Antibody Fv design against a bacterial EthD domain-containing protein

Target, the EthD domain-containing protein: MTIRVAVCYGQPDDPAAFDEHYERVHIPLASKVPGLTGYTYSKASSLDGSAPPYYSVASLFFPDAETLRAGLTSPEMAAAAGDVPNFATGGATLFTHEEVSVLDVG

Starting Fv: VH: QVQLQESGPGLVKPSQTLSLTCSFSGFSLSTPGTAVGWIRQPSGKGLEWLAHIWWDGYTAYNPSLKSRLTISKDTSKNQVSLKITSVTAADTAVYFCAHVNIDIGAIAYWGQGTLVTVSS VL: DIQMTQSTSSLSASVGDRVTITCRASQSIMNNLNWYQQKPGKAVKLLIYYASQLQSGVPSRFSGSGSGTDYTLTISSLQQEDFATYFCQQLGEDLWTFGQGTKLEIK

The starting site is largely helical. Heavy-chain Trp54, Trp55, Asp56 and Tyr58 gather around target Arg69 and Thr73, while light-chain Tyr50 and Gln53 cover the target from Ala79 to Asn86. Numbering is sequential along each chain. All structures and effects on binding are computed, and none has been tested experimentally. Each step mutates the working design, the best so far, and is compared with it.

Step 1 combines heavy-chain Asp103Val with light-chain Tyr50Phe and ranks about the same. The pose shifts: valine in CDR-H3 rests against target Leu94, and the CDR-L2 ring moves from target Ala79, Gly82 and Asp83 to Ala78 and Ala81. Gains and losses may cancel, and neither mutation is kept.

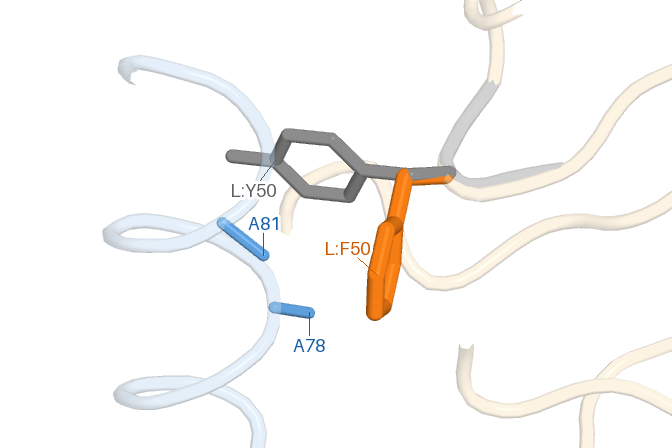
Light-chain Tyr50Phe near target Ala78 and Ala81, with the old binder laid onto the new pose, the old side chain gray, the new one orange and target residues blue. Each close-up shows one of several predicted models, with close polar atoms joined by dashes; a bond that most other predictions lack is treated as absent in the text.

In step 2, light-chain Gln53Asn ranks higher and is kept. Glutamine in CDR-L2 touches target Pro85 and hydrogen-bonds to Asn86 and the Gly82 backbone, whereas the shorter asparagine only grazes Gly82 and Pro85. The benefit may come from the accompanying shift in pose, which brings heavy-chain Trp55 against target Leu68 and light-chain Tyr50 against target Ala81.

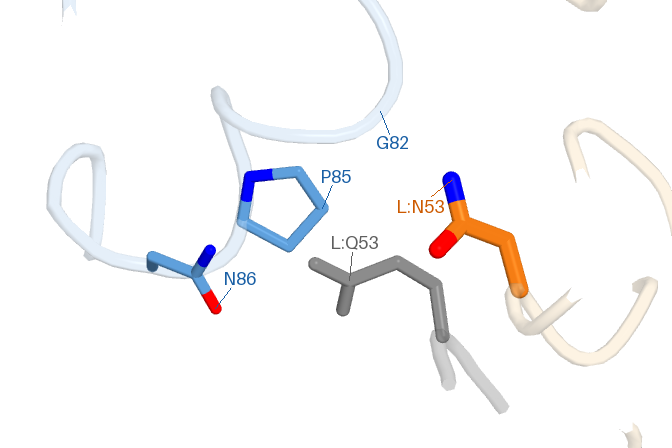
Light-chain Gln53Asn beside target Gly82, Pro85 and Asn86.

Step 3 makes heavy-chain Ala35Arg/Asp103Glu, and the modelled interface improves. Glutamate keeps aspartate's packing against target Leu94 and adds a hydrogen bond to that strand residue's backbone, plausibly through its longer reach. Arginine in CDR-H1 brushes target Thr73, where alanine has no consistent contact. The pose shifts, and heavy-chain Pro32 meets target Ile3 and His97. Both mutations carry forward, their separate contributions unknown.

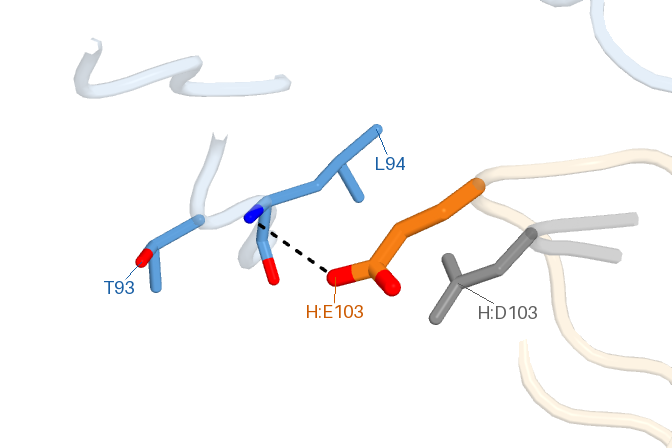
Heavy-chain Asp103Glu beside target Thr93 and Leu94.

With heavy-chain Trp54Glu in step 4, predicted binding is far weaker. The CDR-H2 tryptophan lies against target Arg69 and Thr73, and the variant cannot be placed reliably. Although an acid might seem a good partner for arginine, this helix face probably needs the broad ring.

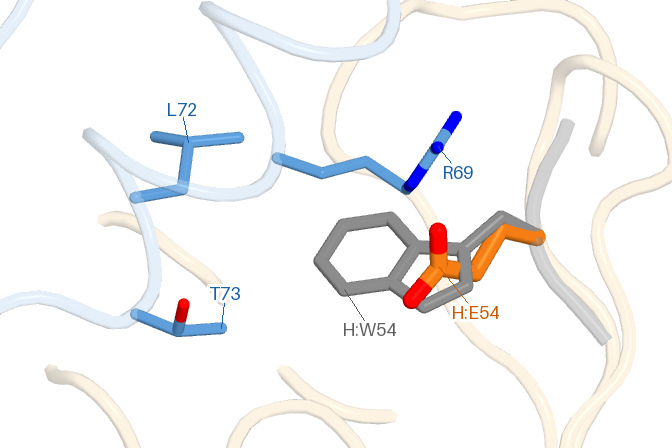
Heavy-chain Trp54Glu, laid onto the earlier pose, near target Arg69, Leu72 and Thr73.

Step 5, heavy-chain Thr31Ser/Pro32Ser in CDR-H1, is expected to hurt. Position 31 only skims target Thr96 either way. Serine at 32 retains the backbone hydrogen bond to Thr96 but loses proline's packing against target Ile3, Thr96 and His97, which is the likelier source of the cost.

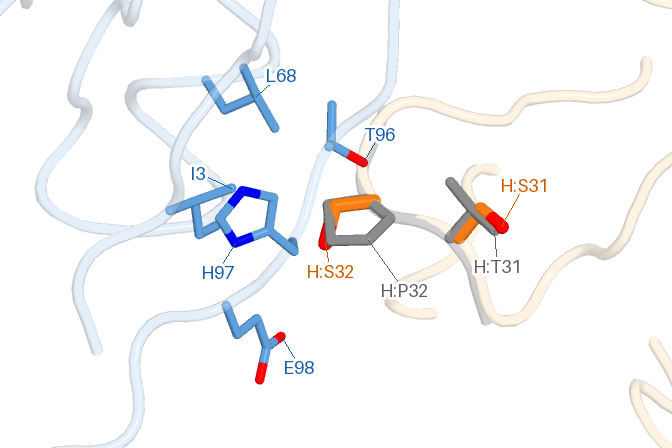
Heavy-chain Thr31Ser/Pro32Ser with target Ile3, Thr96 and His97.

Heavy-chain Asp56Trp/Tyr58Asp, step 6, ranks far lower. In the working design, Asp56 touches target Ala65 and forms a salt bridge with target Arg69, against which the tyrosine also lies. The variant has no dependable pose. Exchanging the places of acid and aromatic in CDR-H2 may spoil the fit around the arginine, though either mutation could be responsible.

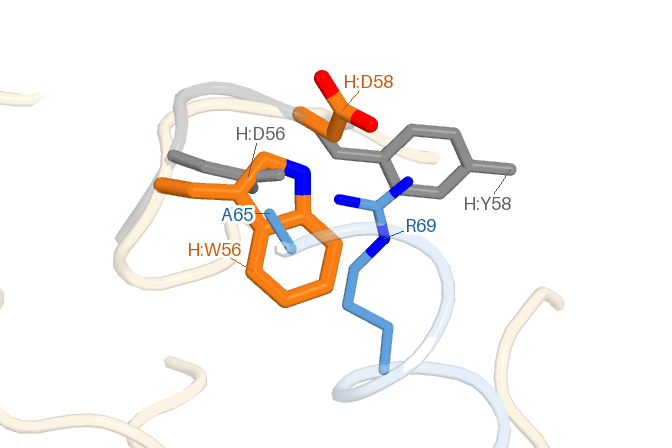
Heavy-chain Asp56Trp/Tyr58Asp, laid onto the earlier pose, near target Ala65 and Arg69.

Step 7 introduces heavy-chain Pro32Met/Ile102Leu, and the modelled interface deteriorates. Methionine still reaches target Ile3 and His97 and keeps the backbone hydrogen bond, but trades packing against Thr96 for Glu98. In CDR-H3, isoleucine's contact with target Leu94 gives way to glancing contact with Leu72 and Leu94. Both replacements are hydrophobic, so shape seems to matter.

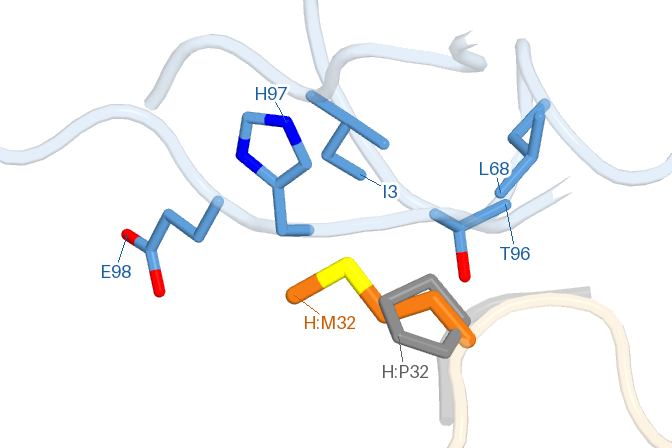
Heavy-chain Pro32Met among target Ile3, Thr96, His97 and Glu98.

The step 8 variant, light-chain Tyr50Ser/Asn53Trp, is predicted to bind more weakly. Tryptophan preserves the hydrogen bond that asparagine now makes to the target Gly82 backbone and adds packing against Gly82, Pro85 and Asn86. Serine, however, gives up most of tyrosine's coverage of target Ala78, Ala79 and Gly82. That loss may outweigh the added contacts, or tryptophan may itself fit poorly.

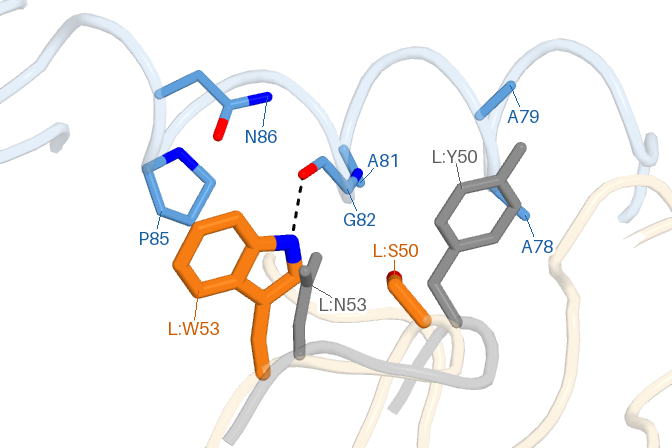
Light-chain Tyr50Ser/Asn53Trp along target Ala78, Ala79, Gly82, Pro85 and Asn86.

In step 9, heavy-chain Pro32Ser/Glu103Ser ranks lower. Ser32 again keeps only the backbone hydrogen bond to target Thr96. Ser103 scarcely reaches target Ala81 and Leu94, losing glutamate's packing and hydrogen bond at Leu94. Both changes appear to loosen the hold on the target's strands.

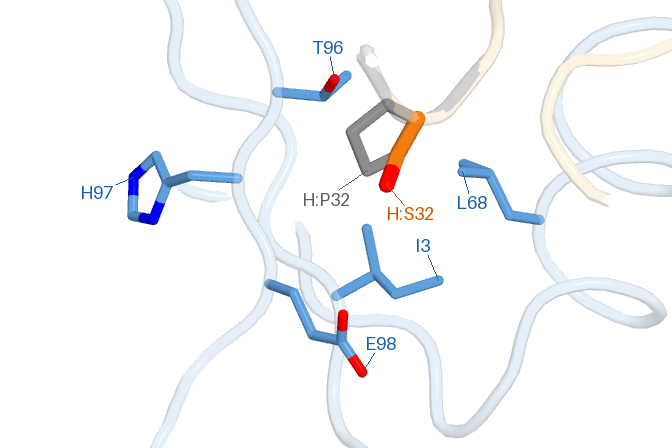
Heavy-chain Pro32Ser near target Ile3, Thr96 and His97.

Step 10 tries heavy-chain Pro32Ser/Glu103Thr, and predicted binding is much weaker. Ser32 loses the same packing as before, while threonine lies against target Leu94 without glutamate's hydrogen bond. Only position 103 differs from step 9, so touching Leu94 seems insufficient. The contacts do not explain why threonine fares worse than serine.

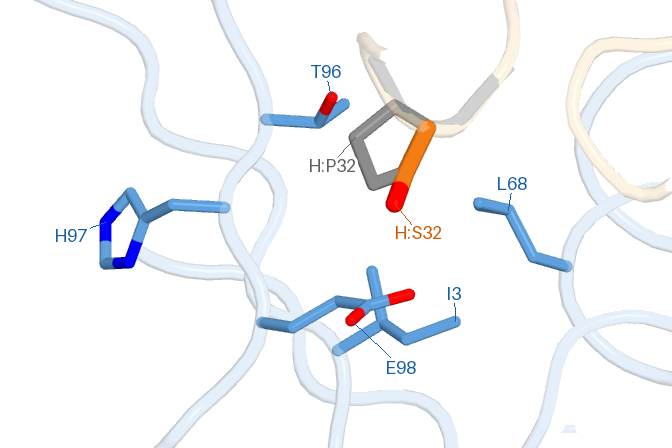
Heavy-chain Pro32Ser with target Ile3, Leu68, Thr96 and His97.

Step 11 pairs the reversions heavy-chain Arg35Ala and light-chain Asn53Gln, and is expected to hurt. Glutamine regains target Pro85 and Asn86, while alanine loses arginine's faint contact with target Thr73. The pose shifts, and heavy-chain Pro32 loses its packing against target Ile3 and His97 and its hydrogen bond to Thr96. Heavy-chain Glu103 is still present, so it apparently cannot secure that arrangement alone.

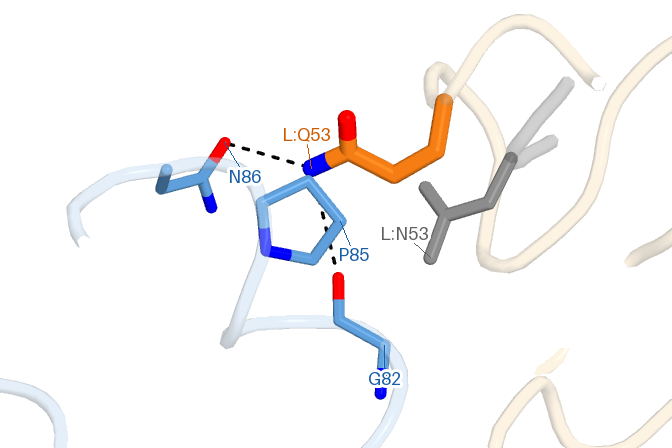
Light-chain Asn53Gln beside target Gly82, Pro85 and Asn86.

With heavy-chain Gly33Ile and light-chain Tyr50Ile in step 12, the modelled interface deteriorates sharply. Ile33 in CDR-H1 presses against target Leu68, Leu72 and Thr96, where glycine makes little contact, but its neighbour Pro32 loses target Ile3, His97 and the Thr96 hydrogen bond. Light-chain Ile50 exchanges target Ala79 for Ala81. Bulk at 33 may displace the loop, although the missing tyrosine ring could also contribute.

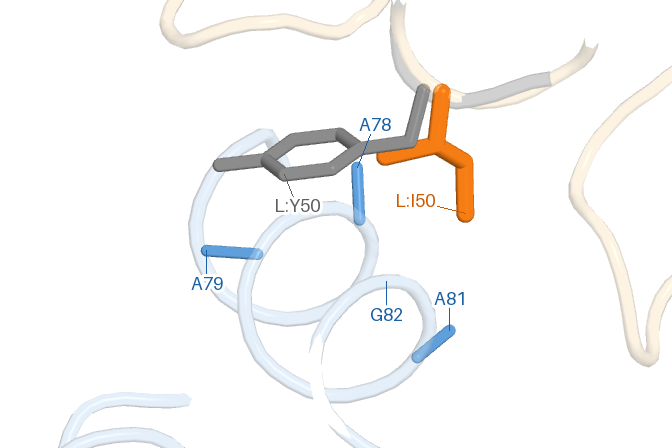
Light-chain Tyr50Ile with target Ala78, Ala79, Ala81 and Gly82.

Light-chain Met30Val, step 13, leaves predicted binding essentially unchanged and is not kept. Either side chain at this CDR-L1 position rests on target Pro75, suggesting that a smaller hydrophobic group suffices. Nearby, light-chain Tyr50 swaps target Ala79 for Ala81.

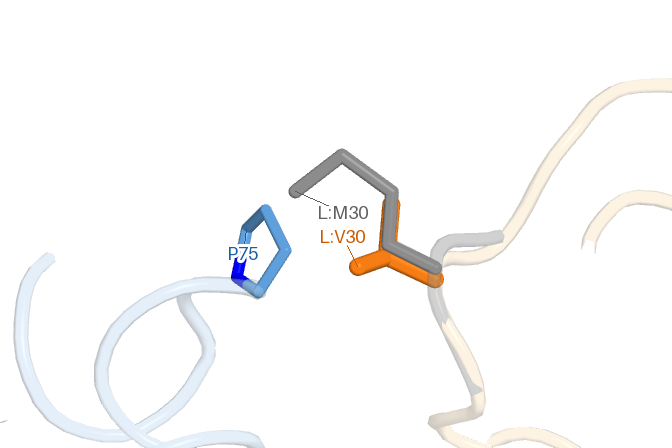
Light-chain Met30Val beside target Pro75.

In step 14, heavy-chain Ile104His/Ile107Leu is predicted to bind more tightly and becomes the working design. Both positions are in CDR-H3. Before and after, 104 only grazes target Ala81 and 107 has no consistent target contact. Heavy-chain Ile102 gains target Leu72, while light-chain Asn32 loses target Ala78. The direct contacts do not explain the gain, which may reflect a change in loop shape.

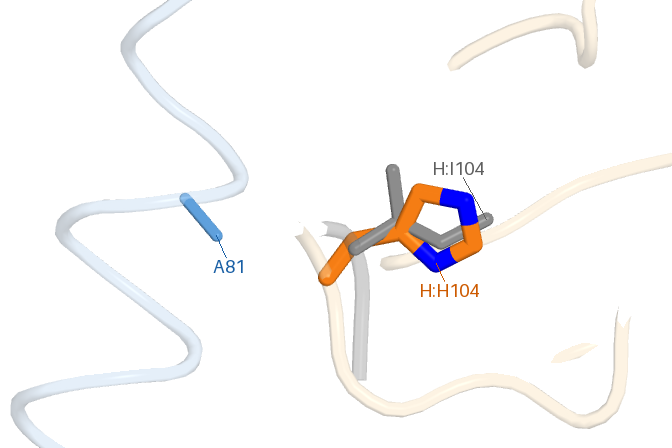
Heavy-chain Ile104His beside target Ala81.

Step 15 combines heavy-chain Ile102Tyr with light-chain Tyr50Gln and ranks far lower. The new tyrosine keeps target Leu94 but reaches Thr96 in place of Leu72, and glutamine loses target Ala79. Heavy-chain Trp55 also comes off target Arg69. Poorer packing along the target's helices is a plausible cause, though it cannot be assigned to one mutation.

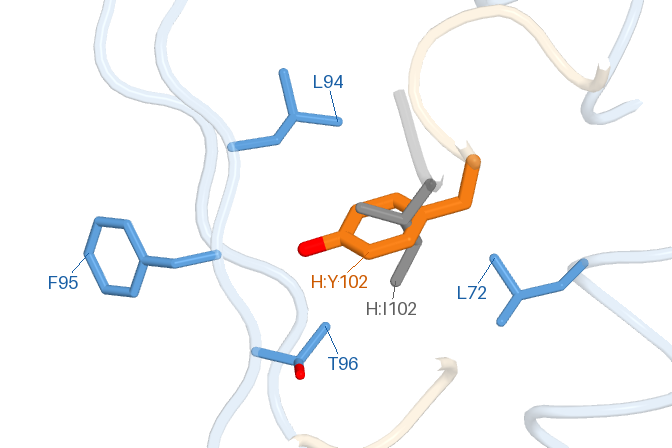
Heavy-chain Ile102Tyr among target Leu72, Leu94, Phe95 and Thr96.

Heavy-chain Trp54Gln with light-chain Tyr50Ile, step 16, is expected to hurt greatly. Tryptophan spans target Arg69, Leu72 and Thr73, whereas glutamine merely brushes Arg69 and Thr73. Of tyrosine's partners, isoleucine retains only target Ala78. The pose shifts and heavy-chain Pro32 loses strand contacts, suggesting that one or both aromatic residues help position the whole Fv.

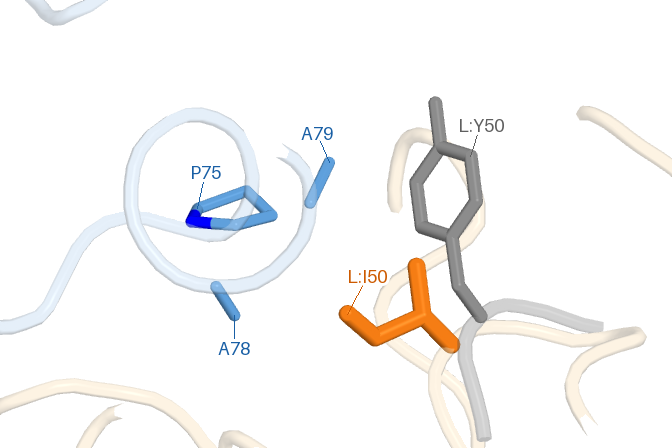
Light-chain Tyr50Ile near target Pro75, Ala78 and Ala79, with the old binder laid onto the new pose.

Step 17 makes heavy-chain Pro32Asn alone, and predicted binding is far weaker. Asparagine keeps target Ile3 and the backbone hydrogen bond to Thr96, but no longer packs against Thr96 or His97. The losses spread: heavy-chain Trp55 leaves target Arg69, and target Leu94 loses its packing with heavy-chain Ile102 and its hydrogen bond with heavy-chain Glu103. Proline's rigid ring probably both fits the surface and steadies the loop.

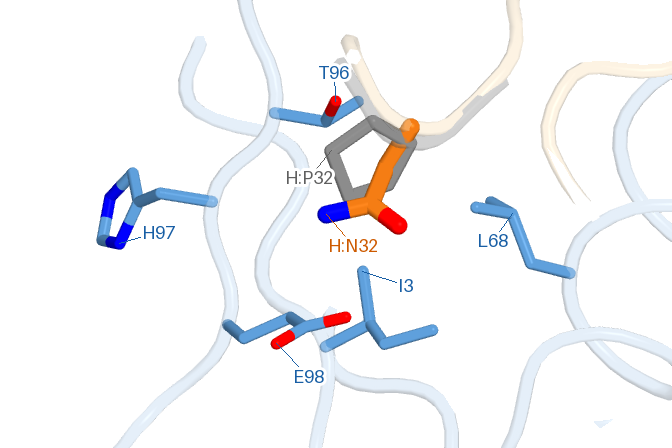
Heavy-chain Pro32Asn with target Ile3, Thr96 and His97.

In step 18, heavy-chain Pro32Met/Trp55Tyr ranks much lower. Methionine again trades packing against target Thr96 for Glu98. Tryptophan in CDR-H2 covers target Ala65, Leu68 and Arg69, but tyrosine reaches only Leu68, and heavy-chain Ile102 loses target Leu94. The smaller ring may be unable to span adjacent helical turns, though its effect is not separated from the loss of proline.

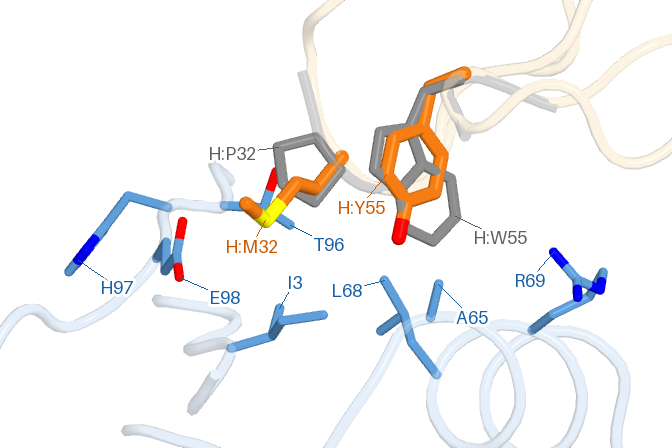
Heavy-chain Pro32Met/Trp55Tyr with target Ile3, Ala65, Leu68, Arg69 and Thr96.

The best design is the one from step 14, carrying heavy-chain Ala35Arg/Asp103Glu/Ile104His/Ile107Leu and light-chain Gln53Asn. It ranks far higher than the start, and its interface is predicted with moderate confidence.

Final Fv: VH: QVQLQESGPGLVKPSQTLSLTCSFSGFSLSTPGTRVGWIRQPSGKGLEWLAHIWWDGYTAYNPSLKSRLTISKDTSKNQVSLKITSVTAADTAVYFCAHVNIEHGALAYWGQGTLVTVSS VL: DIQMTQSTSSLSASVGDRVTITCRASQSIMNNLNWYQQKPGKAVKLLIYYASNLQSGVPSRFSGSGSGTDYTLTISSLQQEDFATYFCQQLGEDLWTFGQGTKLEIK

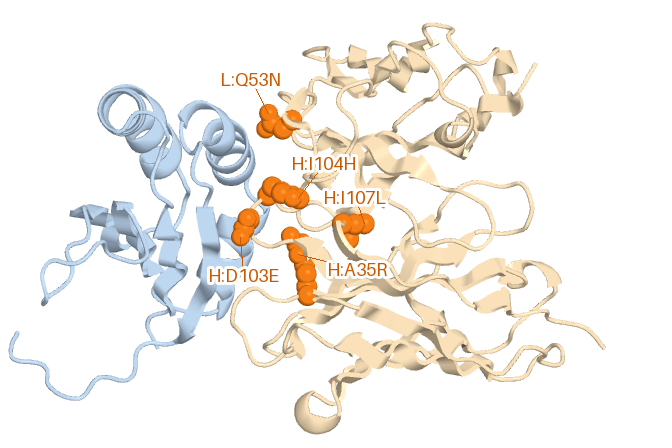
The final complex, with the target pale blue, the binder pale orange and side chains that differ from the start as orange spheres.

The predictions favor a binder that covers the target's helices with aromatic rings while also holding its strands. On the helices, this means tryptophans at heavy-chain 54 and 55, with heavy-chain Asp56 and Tyr58 supplying an acid and a ring for target Arg69. The small target residues Ala78, Ala79 and Gly82 seem to suit an aromatic at light-chain 50, and asparagine is preferred to glutamine at light-chain 53.

On the strands, the predictions favor proline at heavy-chain 32 against target Ile3, Thr96 and His97. Paired mutations give less direct support to isoleucine at heavy-chain 102, between target Leu72 and Leu94, and glutamate at heavy-chain 103, reaching the Leu94 backbone. Heavy-chain Arg35, His104 and Leu107 belong to favorable pairs but make little or no contact. The models argue against replacing the proline, shrinking the contacting aromatics or rearranging the residues around target Arg69, and possibly against bulk at heavy-chain 33. Extra local contacts are not expected to help when they come at the expense of the hold on the strands.